Designing a minibinder against an Avibacterium muconolactone isomerase domain

A tryptophan on a beta strand marked the site on this target, a muconolactone isomerase domain-containing protein from Avibacterium. Around it lay a tyrosine, several phenylalanines and a few charged side chains. All structures and binding effects described here were computational predictions, not laboratory measurements.

Target sequence: MSYFKLTRRLPIFSDVSLVIIDRIAKSEAQAKAYQQTRWRKAGEILTVAPMPERGFAVLIRGELGGFGKTWLYAVTQTEREAQKIAHHTAKAFPFLGVEIMPLNDMRLNSYFLTNETEGDK

Starting binder: NEEEEEEKKLSKEEFLFALNLILQIKENYIVDDDFKKFSKKQKKYIVKFILKQLKKLIKKSDNKESKKLYKYKEEFKKEYL

Here is the predicted structure of the unmutated complex.
């Protein structure tokens, strides 16, 4: 059984795109319904791909102008992969907070699609 | 220590990693609907912070990617400042 990663790809310049994890779904049907109904900018692509249920999330927290924002930066299959990403992030941007947690951590619930989210449209 | 006078350049992989993080900050702070609700001073602070990070990255990168990123930075500045 797998989860499903919804990923936004945003063209930035030439051959560089920003890739953002938007949401995680527990079923393919839920992911595809969200994919079909989510508003997109011109040129934005929203993709659905399977991902392991066992895995790790890398969360990033920024603090700018008195405002904190936390977002899901990456999901990895192993903790070692997540730790490597966290290390590189802290080295490049020491002002960013980085936290690693397993994908079953309840703090990640806001990144998962729910039945209420599907009912929005 | 002696190589510090010769500014070290990032590998392509390191450059793309850093660029992705800067752009994710932009996406979360400026493109989000919450940005409309920030005060004029808060908006300017966030924009200038991102411009500062882009400038730092340009100085540490190869010619090709630096040129493309410089153009992106100038377009970003015109759009939000």
């Amino acid at each position: 059984m797998s989860y499903f990663k919804l990923t936004r790809r945003l063209p930035i310049f030439s051959d560089v795109s920003l890739v953002i994890i938007d949401r995680i779904a527990k079923s393919e049907a839920q992911a595809k319904a969200y994919q079909q109904t989510r508003w997109r900018k011109a040129g934005e692509i929203l993709t659905v791909a399977p991902m392991p249920e066992r895995g790790f999330a890398v969360l990033i927290r920024g603090e700018l102008g008195g405002f904190g924002k936390t977002w899901l930066y990456a999901v990895t299959q192993t903790e070692r992969e997540a730790q490597k990403i966290a290390h590189h992030t802290a080295k490049a941007f020491p002002f960013l907070g980085v936290e690693i947690m397993p994908l079953n951590d309840m703090r990640l619930n806001s990144y998962f699609l729910t039945n209420e989210t599907e009912g929005d449209k | 220590n002696e190589e510090e006078e010769e500014e070290k350049k990032l590998s392509k992989e390191e450059f793309l990693f850093a660029l992705n993080l800067i752009l994710q900050i932009k996406e979360n702070y400026i493109v989000d609907d919450d940005f409309k609700k920030f005060s004029k001073k808060q908006k300017k602070y966030i924009v200038k912070f991102i411009l500062k990070q882009l400038k730092k990255l340009i100085k540490k990168s190869d010619n090709k990617e630096s040129k493309k990123l410089y153009k992106y930075k100038e377009e970003f500045k015109k759009e939000y400042l």

The binder's first helix lay against the target's Trp71, while its second reached the target's Leu64 and Phe67, and its third the target's Phe13. Each candidate carried several replacements and was compared with the parent sequence, the best design up to that point. In the contacts below, the binder's residue comes first and its target partners follow.

The first candidate was F17Y+L21Y+I22V, all in helix 1. Phe17 had rested on the target's Tyr73, His88 and Thr89, Leu21 on Tyr73, Thr89 and Phe93, and Ile22 on Phe93. This variant was predicted to be a much weaker binder than the parent sequence. No reliable pose emerged, so crowding by the tyrosines was only a possible explanation.

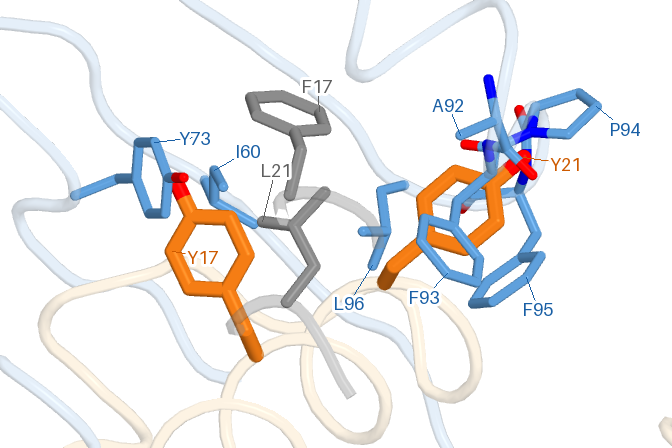
L21Y and F17Y are overlaid on the parent's pose near target Tyr73 and Phe93, with old side chains gray, new ones orange and target residues blue. Throughout, dashed lines are the polar contacts of just the one model drawn; some don't hold up in repeat predictions, and the text doesn't count them.

In Q24F+E27R+D34S+L69F, Gln24 had hydrogen-bonded to the target's Trp71 and Val19 backbone, Glu27 and Asp34 had formed salt bridges with Arg8 and Lys69, and Leu69 had touched Phe13. This binder greatly underperformed the parent in the prediction. Phe24 could not make those hydrogen bonds, and Arg27, despite reaching Glu44, sat near the positive Arg8 and Lys41. Both changes plausibly hurt.

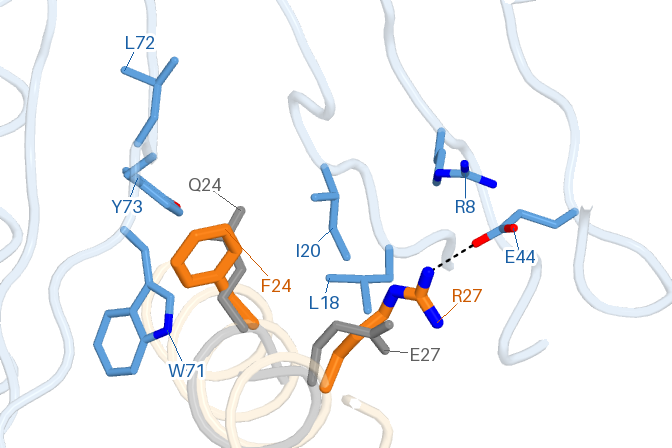
E27R and Q24F are shown with target Arg8, Glu44, Trp71 and Tyr73.

L21I+L69V altered Leu21, against the target's Tyr73, Thr89 and Phe93, and Leu69, against Phe13. The pair was predicted to strengthen the interaction and became the parent sequence. Ile21 kept Tyr73 and Phe93, and Val69 kept Phe13. With no partner gained, the contacts left the improvement unexplained.

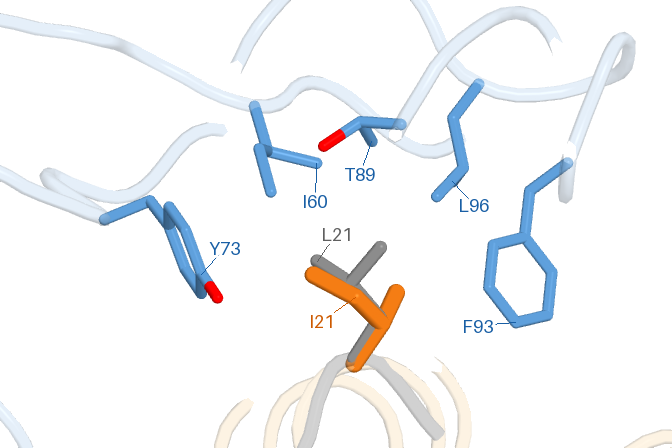
L21I is shown among target Ile60, Tyr73, Thr89 and Phe93.

Next came E27D+Y29V+F49Y+E65M. Glu27 had paired with the target's Lys41, Tyr29 had packed and hydrogen-bonded along the Gly62 to Phe67 loop, Phe49 had touched Leu64 and Phe95, and Glu65 had sat near the negative Asp15. The computed outcome was a large loss. Val29 gave up Leu64 and the backbone bonds, and Tyr49 lost Phe95. Those losses probably outweighed Met65's new contacts with Phe13 and Val16.

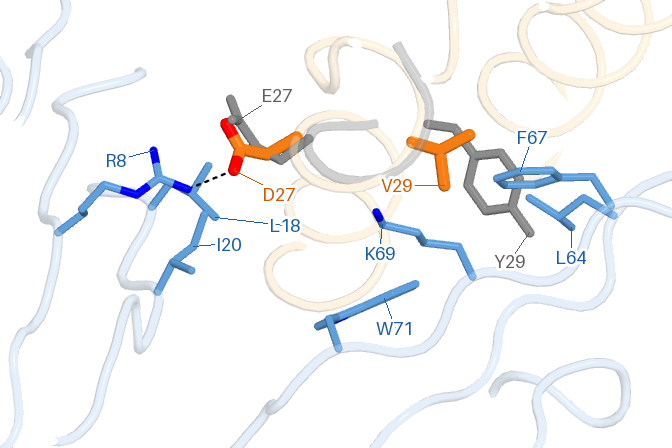
Y29V and E27D are shown with target Arg8, Leu64, Phe67 and Lys69.

N28F+F49V+K68Q changed all three helices. Asn28 had touched the target's Trp71, Phe49 had met Leu64 and Phe95, and Lys68 had contacted Phe13, Ser14 and Asp15. This variant was predicted to bind more strongly and became the parent. Phe28 covered Ile20 as well as Trp71, Val49 kept both partners, and Gln68 lost the Asp15 salt bridge. Extra nonpolar burial by Phe28 was a plausible cause, though no candidate isolated it.

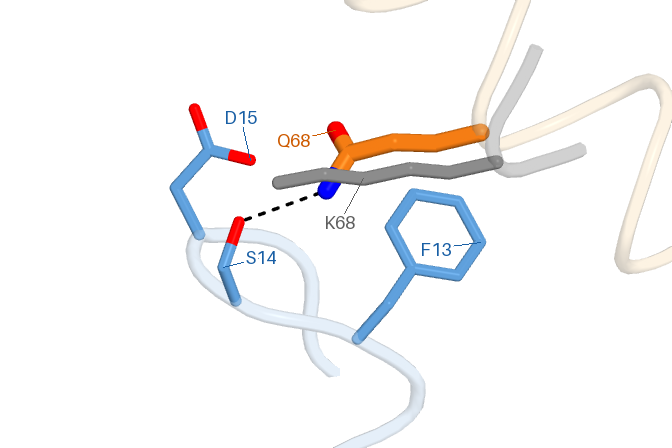
K68Q is shown beside target Phe13, Ser14 and Asp15.

Y29F+V69L removed the hydroxyl from Tyr29, which had hydrogen-bonded to the target's loop backbone, and lengthened Val69, on Phe13. The modelled binder performed like the parent, which was retained. Phe29 lost the hydrogen bonds but lay against Gly62, Leu64, Lys69 and Trp71, suggesting that the ring mattered more than its hydroxyl.

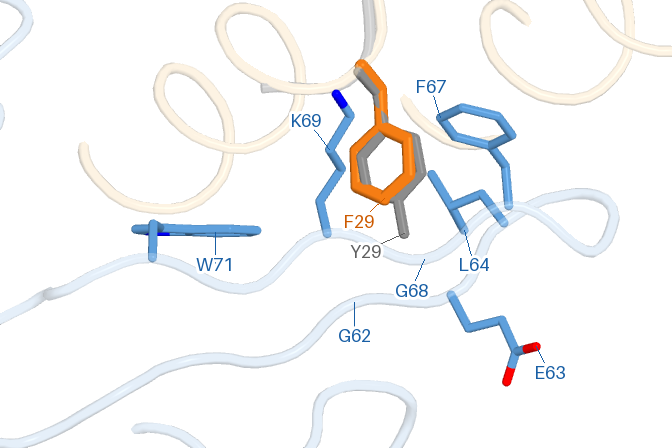
Y29F is shown with target Gly62, Leu64, Phe67, Lys69 and Trp71.

In N20A+I25V+F28W+D34E, Asn20 had bonded to the target's Val19 backbone, Ile25 had touched Trp71, Phe95 and Leu96, Phe28 had covered Ile20 and Trp71, and Asp34 had paired with Lys69. The set was predicted to weaken the interaction greatly. The candidate had no dependable pose, leaving the responsible replacement unknown.

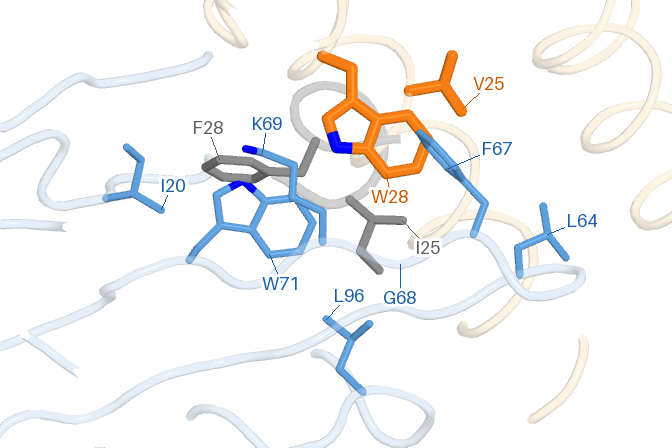
F28W and I25V are shown near target Ile20, Trp71 and Leu96.

F15Y+I25L+Y29F involved Phe15, which had no consistent partner, Ile25, on the target's Trp71, Phe95 and Leu96, and Tyr29, in the loop. The predicted outcome was essentially no change, and the parent stayed. Tyr15 grazed Phe13, Leu25 kept Trp71 and Phe95, and Phe29 packed as it had previously. Conserving size and nonpolar character seemed sufficient here.

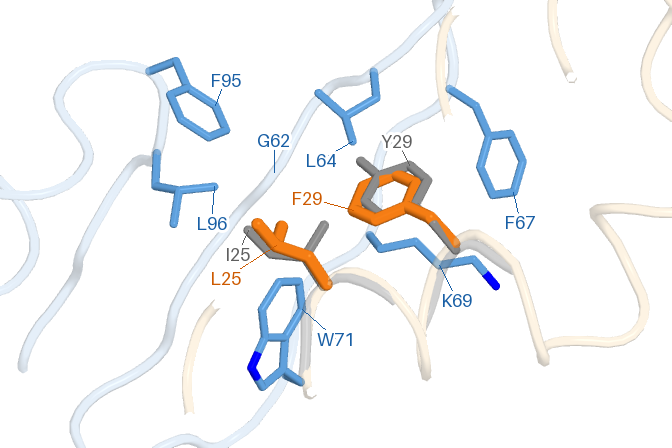
Y29F and I25L are shown with target Leu64, Trp71, Phe95 and Leu96.

In A18Q+V31G+D32S+V69L, Ala18 had touched the target's Phe93, Val31 had brushed Lys41, Asp32 had paired with Lys69, and Val69 had met Phe13. This variant was a stronger predicted binder and became the parent. Gln18 reached Ala92 as well as Phe93, Ser32 hydrogen-bonded to Lys69, and the unchanged Glu14 gained His88. Wider coverage of that target helix may have helped.

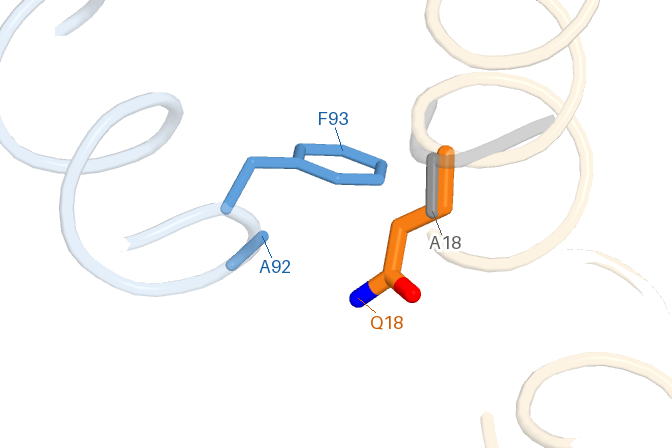
A18Q is shown against target Ala92 and Phe93.

K12R+E27K+Y29K replaced Lys12, paired with the target's Asp15, Glu27, paired with Arg8 and Lys41, and Tyr29, in the loop. In the model, this binder fell far short of the parent. No trustworthy pose was found, but Lys27 would likely have faced repulsion from both former partners, and Lys29 lacked a ring to fill the loop.

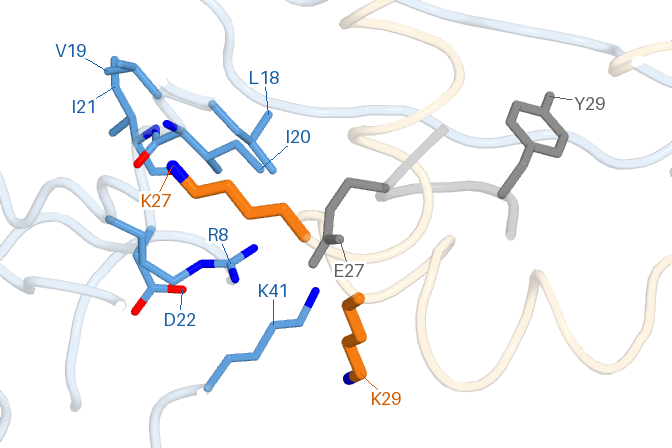
Y29K and E27K are overlaid on the parent's pose near target Arg8, Ile20 and Lys41.

In L19V+L23W+V49W, Leu19 had rested on the target's Val16, Leu23 had lightly met Ile12 and Val16 through Leu18, and Val49 had touched Leu64 and Phe95. These replacements sharply weakened the predicted interaction. Trp23 packed against Ile12 and Leu18, but Val19 made only glancing contact, and binder positions 25, 49 and 53 all lost Phe95. The bulky tryptophans may have disturbed the helices' seating.

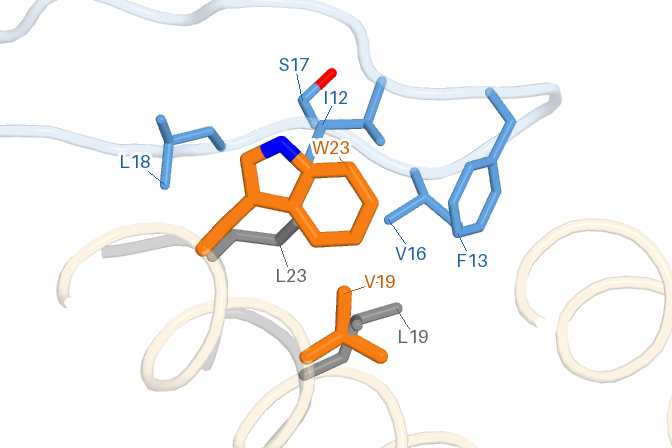
L23W and L19V are shown with target Ile12, Phe13, Val16 and Leu18.

E14D+F38N shortened Glu14, bonded to the target's His88, and replaced the loop residue Phe38, on Phe67. Computed engagement was about unchanged, so the parent remained. Asp14 lost His88, while Asn38 still touched Phe67. Apparently neither that hydrogen bond nor that ring was essential.

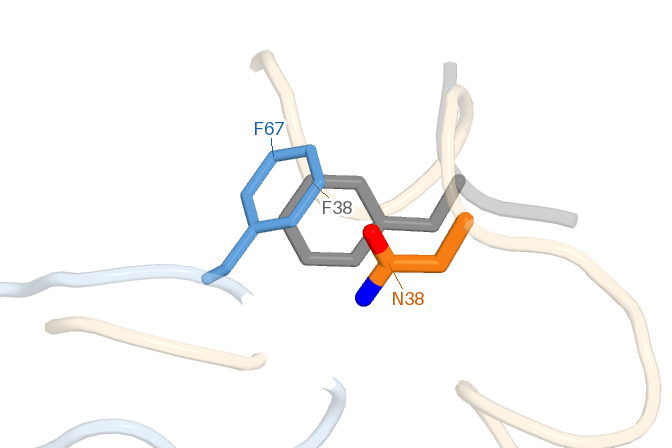
F38N is shown beside target Phe67.

In E14P+L19D+F28I+D34E, Glu14 had met the target's His88, Leu19 had touched Val16, Phe28 had covered Ile20 and Trp71, and Asp34 had paired with Lys69. This variant was predicted to bind far more weakly. The pose shifted, Pro14 and Asp19 had no stable partners, Glu34 lost the salt bridge, and Phe17 left His88 and Thr89. Ile28 kept its predecessor's partners. Proline in a helix and charge at a nonpolar contact were both reasonable suspects.

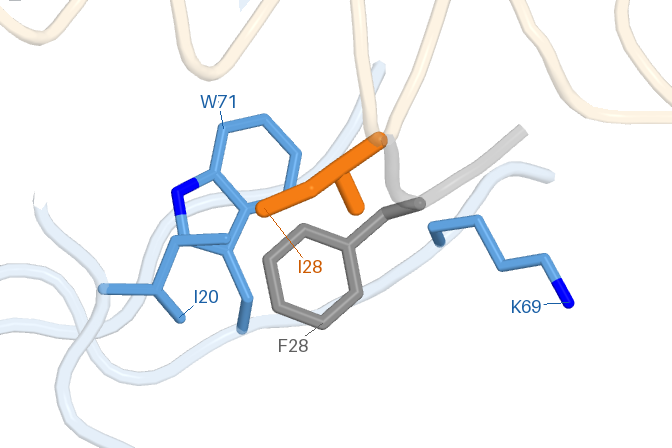
F28I is shown with target Ile20, Lys69 and Trp71.

Q24E+Y29K changed Gln24, bonded to the target's Val19 backbone and Trp71, and Tyr29, in the loop. The binder was predicted to underperform the parent badly. It yielded no convincing pose. Glutamate lacks glutamine's hydrogen-bond donor, and both replacements would have put charge against largely nonpolar surface, so either could have been responsible.

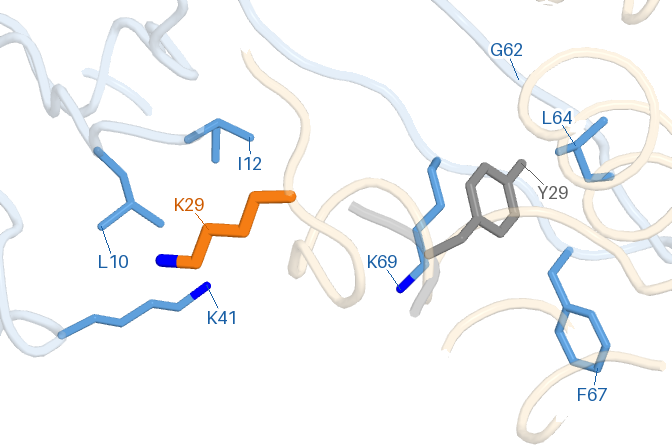
Y29K is overlaid on the parent's pose near target Gly62, Leu64, Phe67 and Lys69.

In N20T+I22Y+L23M+Q24R, Asn20 and Gln24 had bonded to the target's Val19 backbone, Gln24 also to Trp71, Ile22 had touched Phe93, and Leu23 had skimmed Ile12 and Leu18. The set was expected to weaken the interaction severely. Met23 reached Leu10, but all those hydrogen bonds vanished and Tyr22 scarcely met Phe93. Added packing apparently could not make up for them.

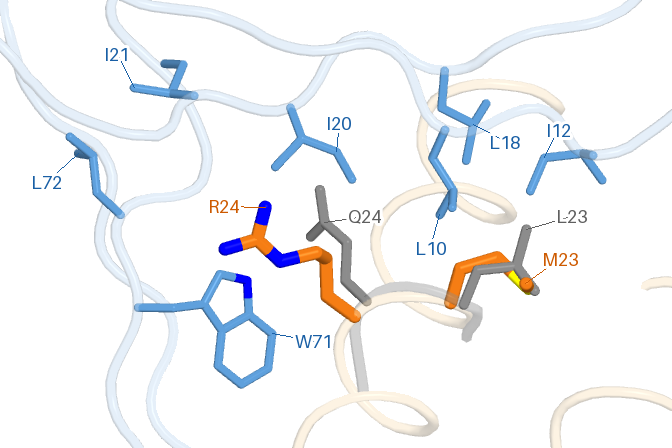
Q24R and L23M are shown with target Leu10, Ile12, Leu18, Ile20 and Trp71.

Q68K+Y72F altered helix 3, where Gln68 had contacted the target's Phe13 and Ser14, and Tyr72 had touched Ile12 and Phe13. The predicted outcome was no real change, and the parent stood. Both new residues kept the same partners, which likely explained the tie.

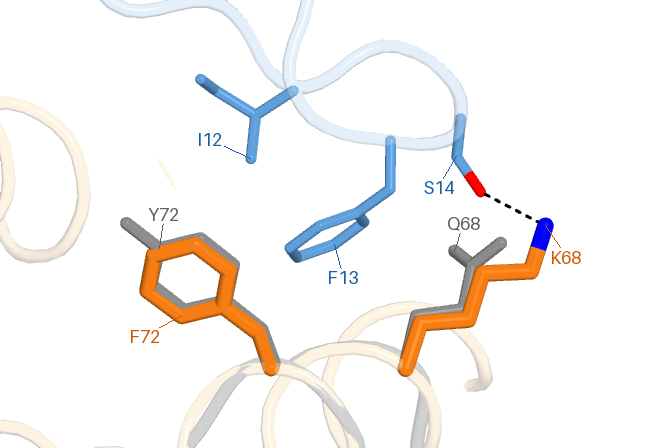
Q68K and Y72F are shown with target Ile12, Phe13 and Ser14.

The best design overall carried A18Q+L21I+N28F+V31G+D32S+F49V+K68Q, with position 69 back at leucine. It had a confidently modelled interface and was predicted to bind far better than the starting design.

Final binder: NEEEEEEKKLSKEEFLFQLNIILQIKEFYIGSDDFKKFSKKQKKYIVKVILKQLKKLIKKSDNKESKQLYKYKEEFKKEYL

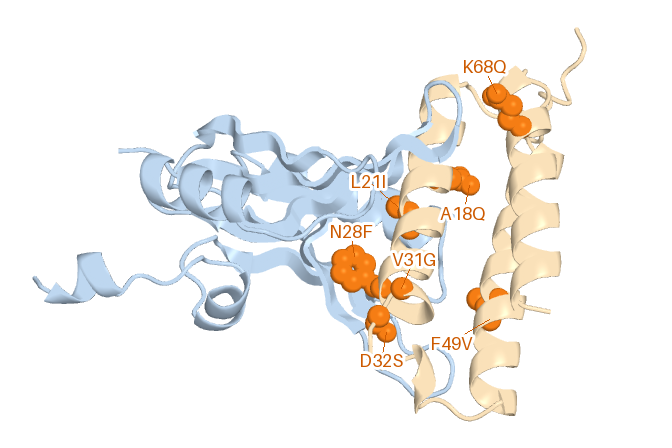
The final complex is shown with the target pale blue, the binder pale orange and side chains that differ from the start as orange spheres.

Although no replacement was tested alone, the predictions favored an interface carried by helix 1. Binder Phe17, Ile21, Ile22, Ile25 and Phe28 supplied nonpolar cover across the target's Tyr73, Phe93, Trp71 and Ile20, with Gln18 extending to Ala92. Binder Asn20 and Gln24 supplied neutral amides for the target's Val19 backbone, and Glu27 a negative charge for Arg8 and Lys41. Position 29 suited tyrosine or phenylalanine in the target's loop, position 49 a compact valine against Leu64 and Phe95, and Asp34 faced the target's Lys69. Binder positions 38, 68, 69 and 72 tolerated some variation. The predictions disfavored candidates with positive charge at 27, charge at 19, 24 or 29, loss of the ring at 29, or bulkier aromatics at 21, 23 and 49.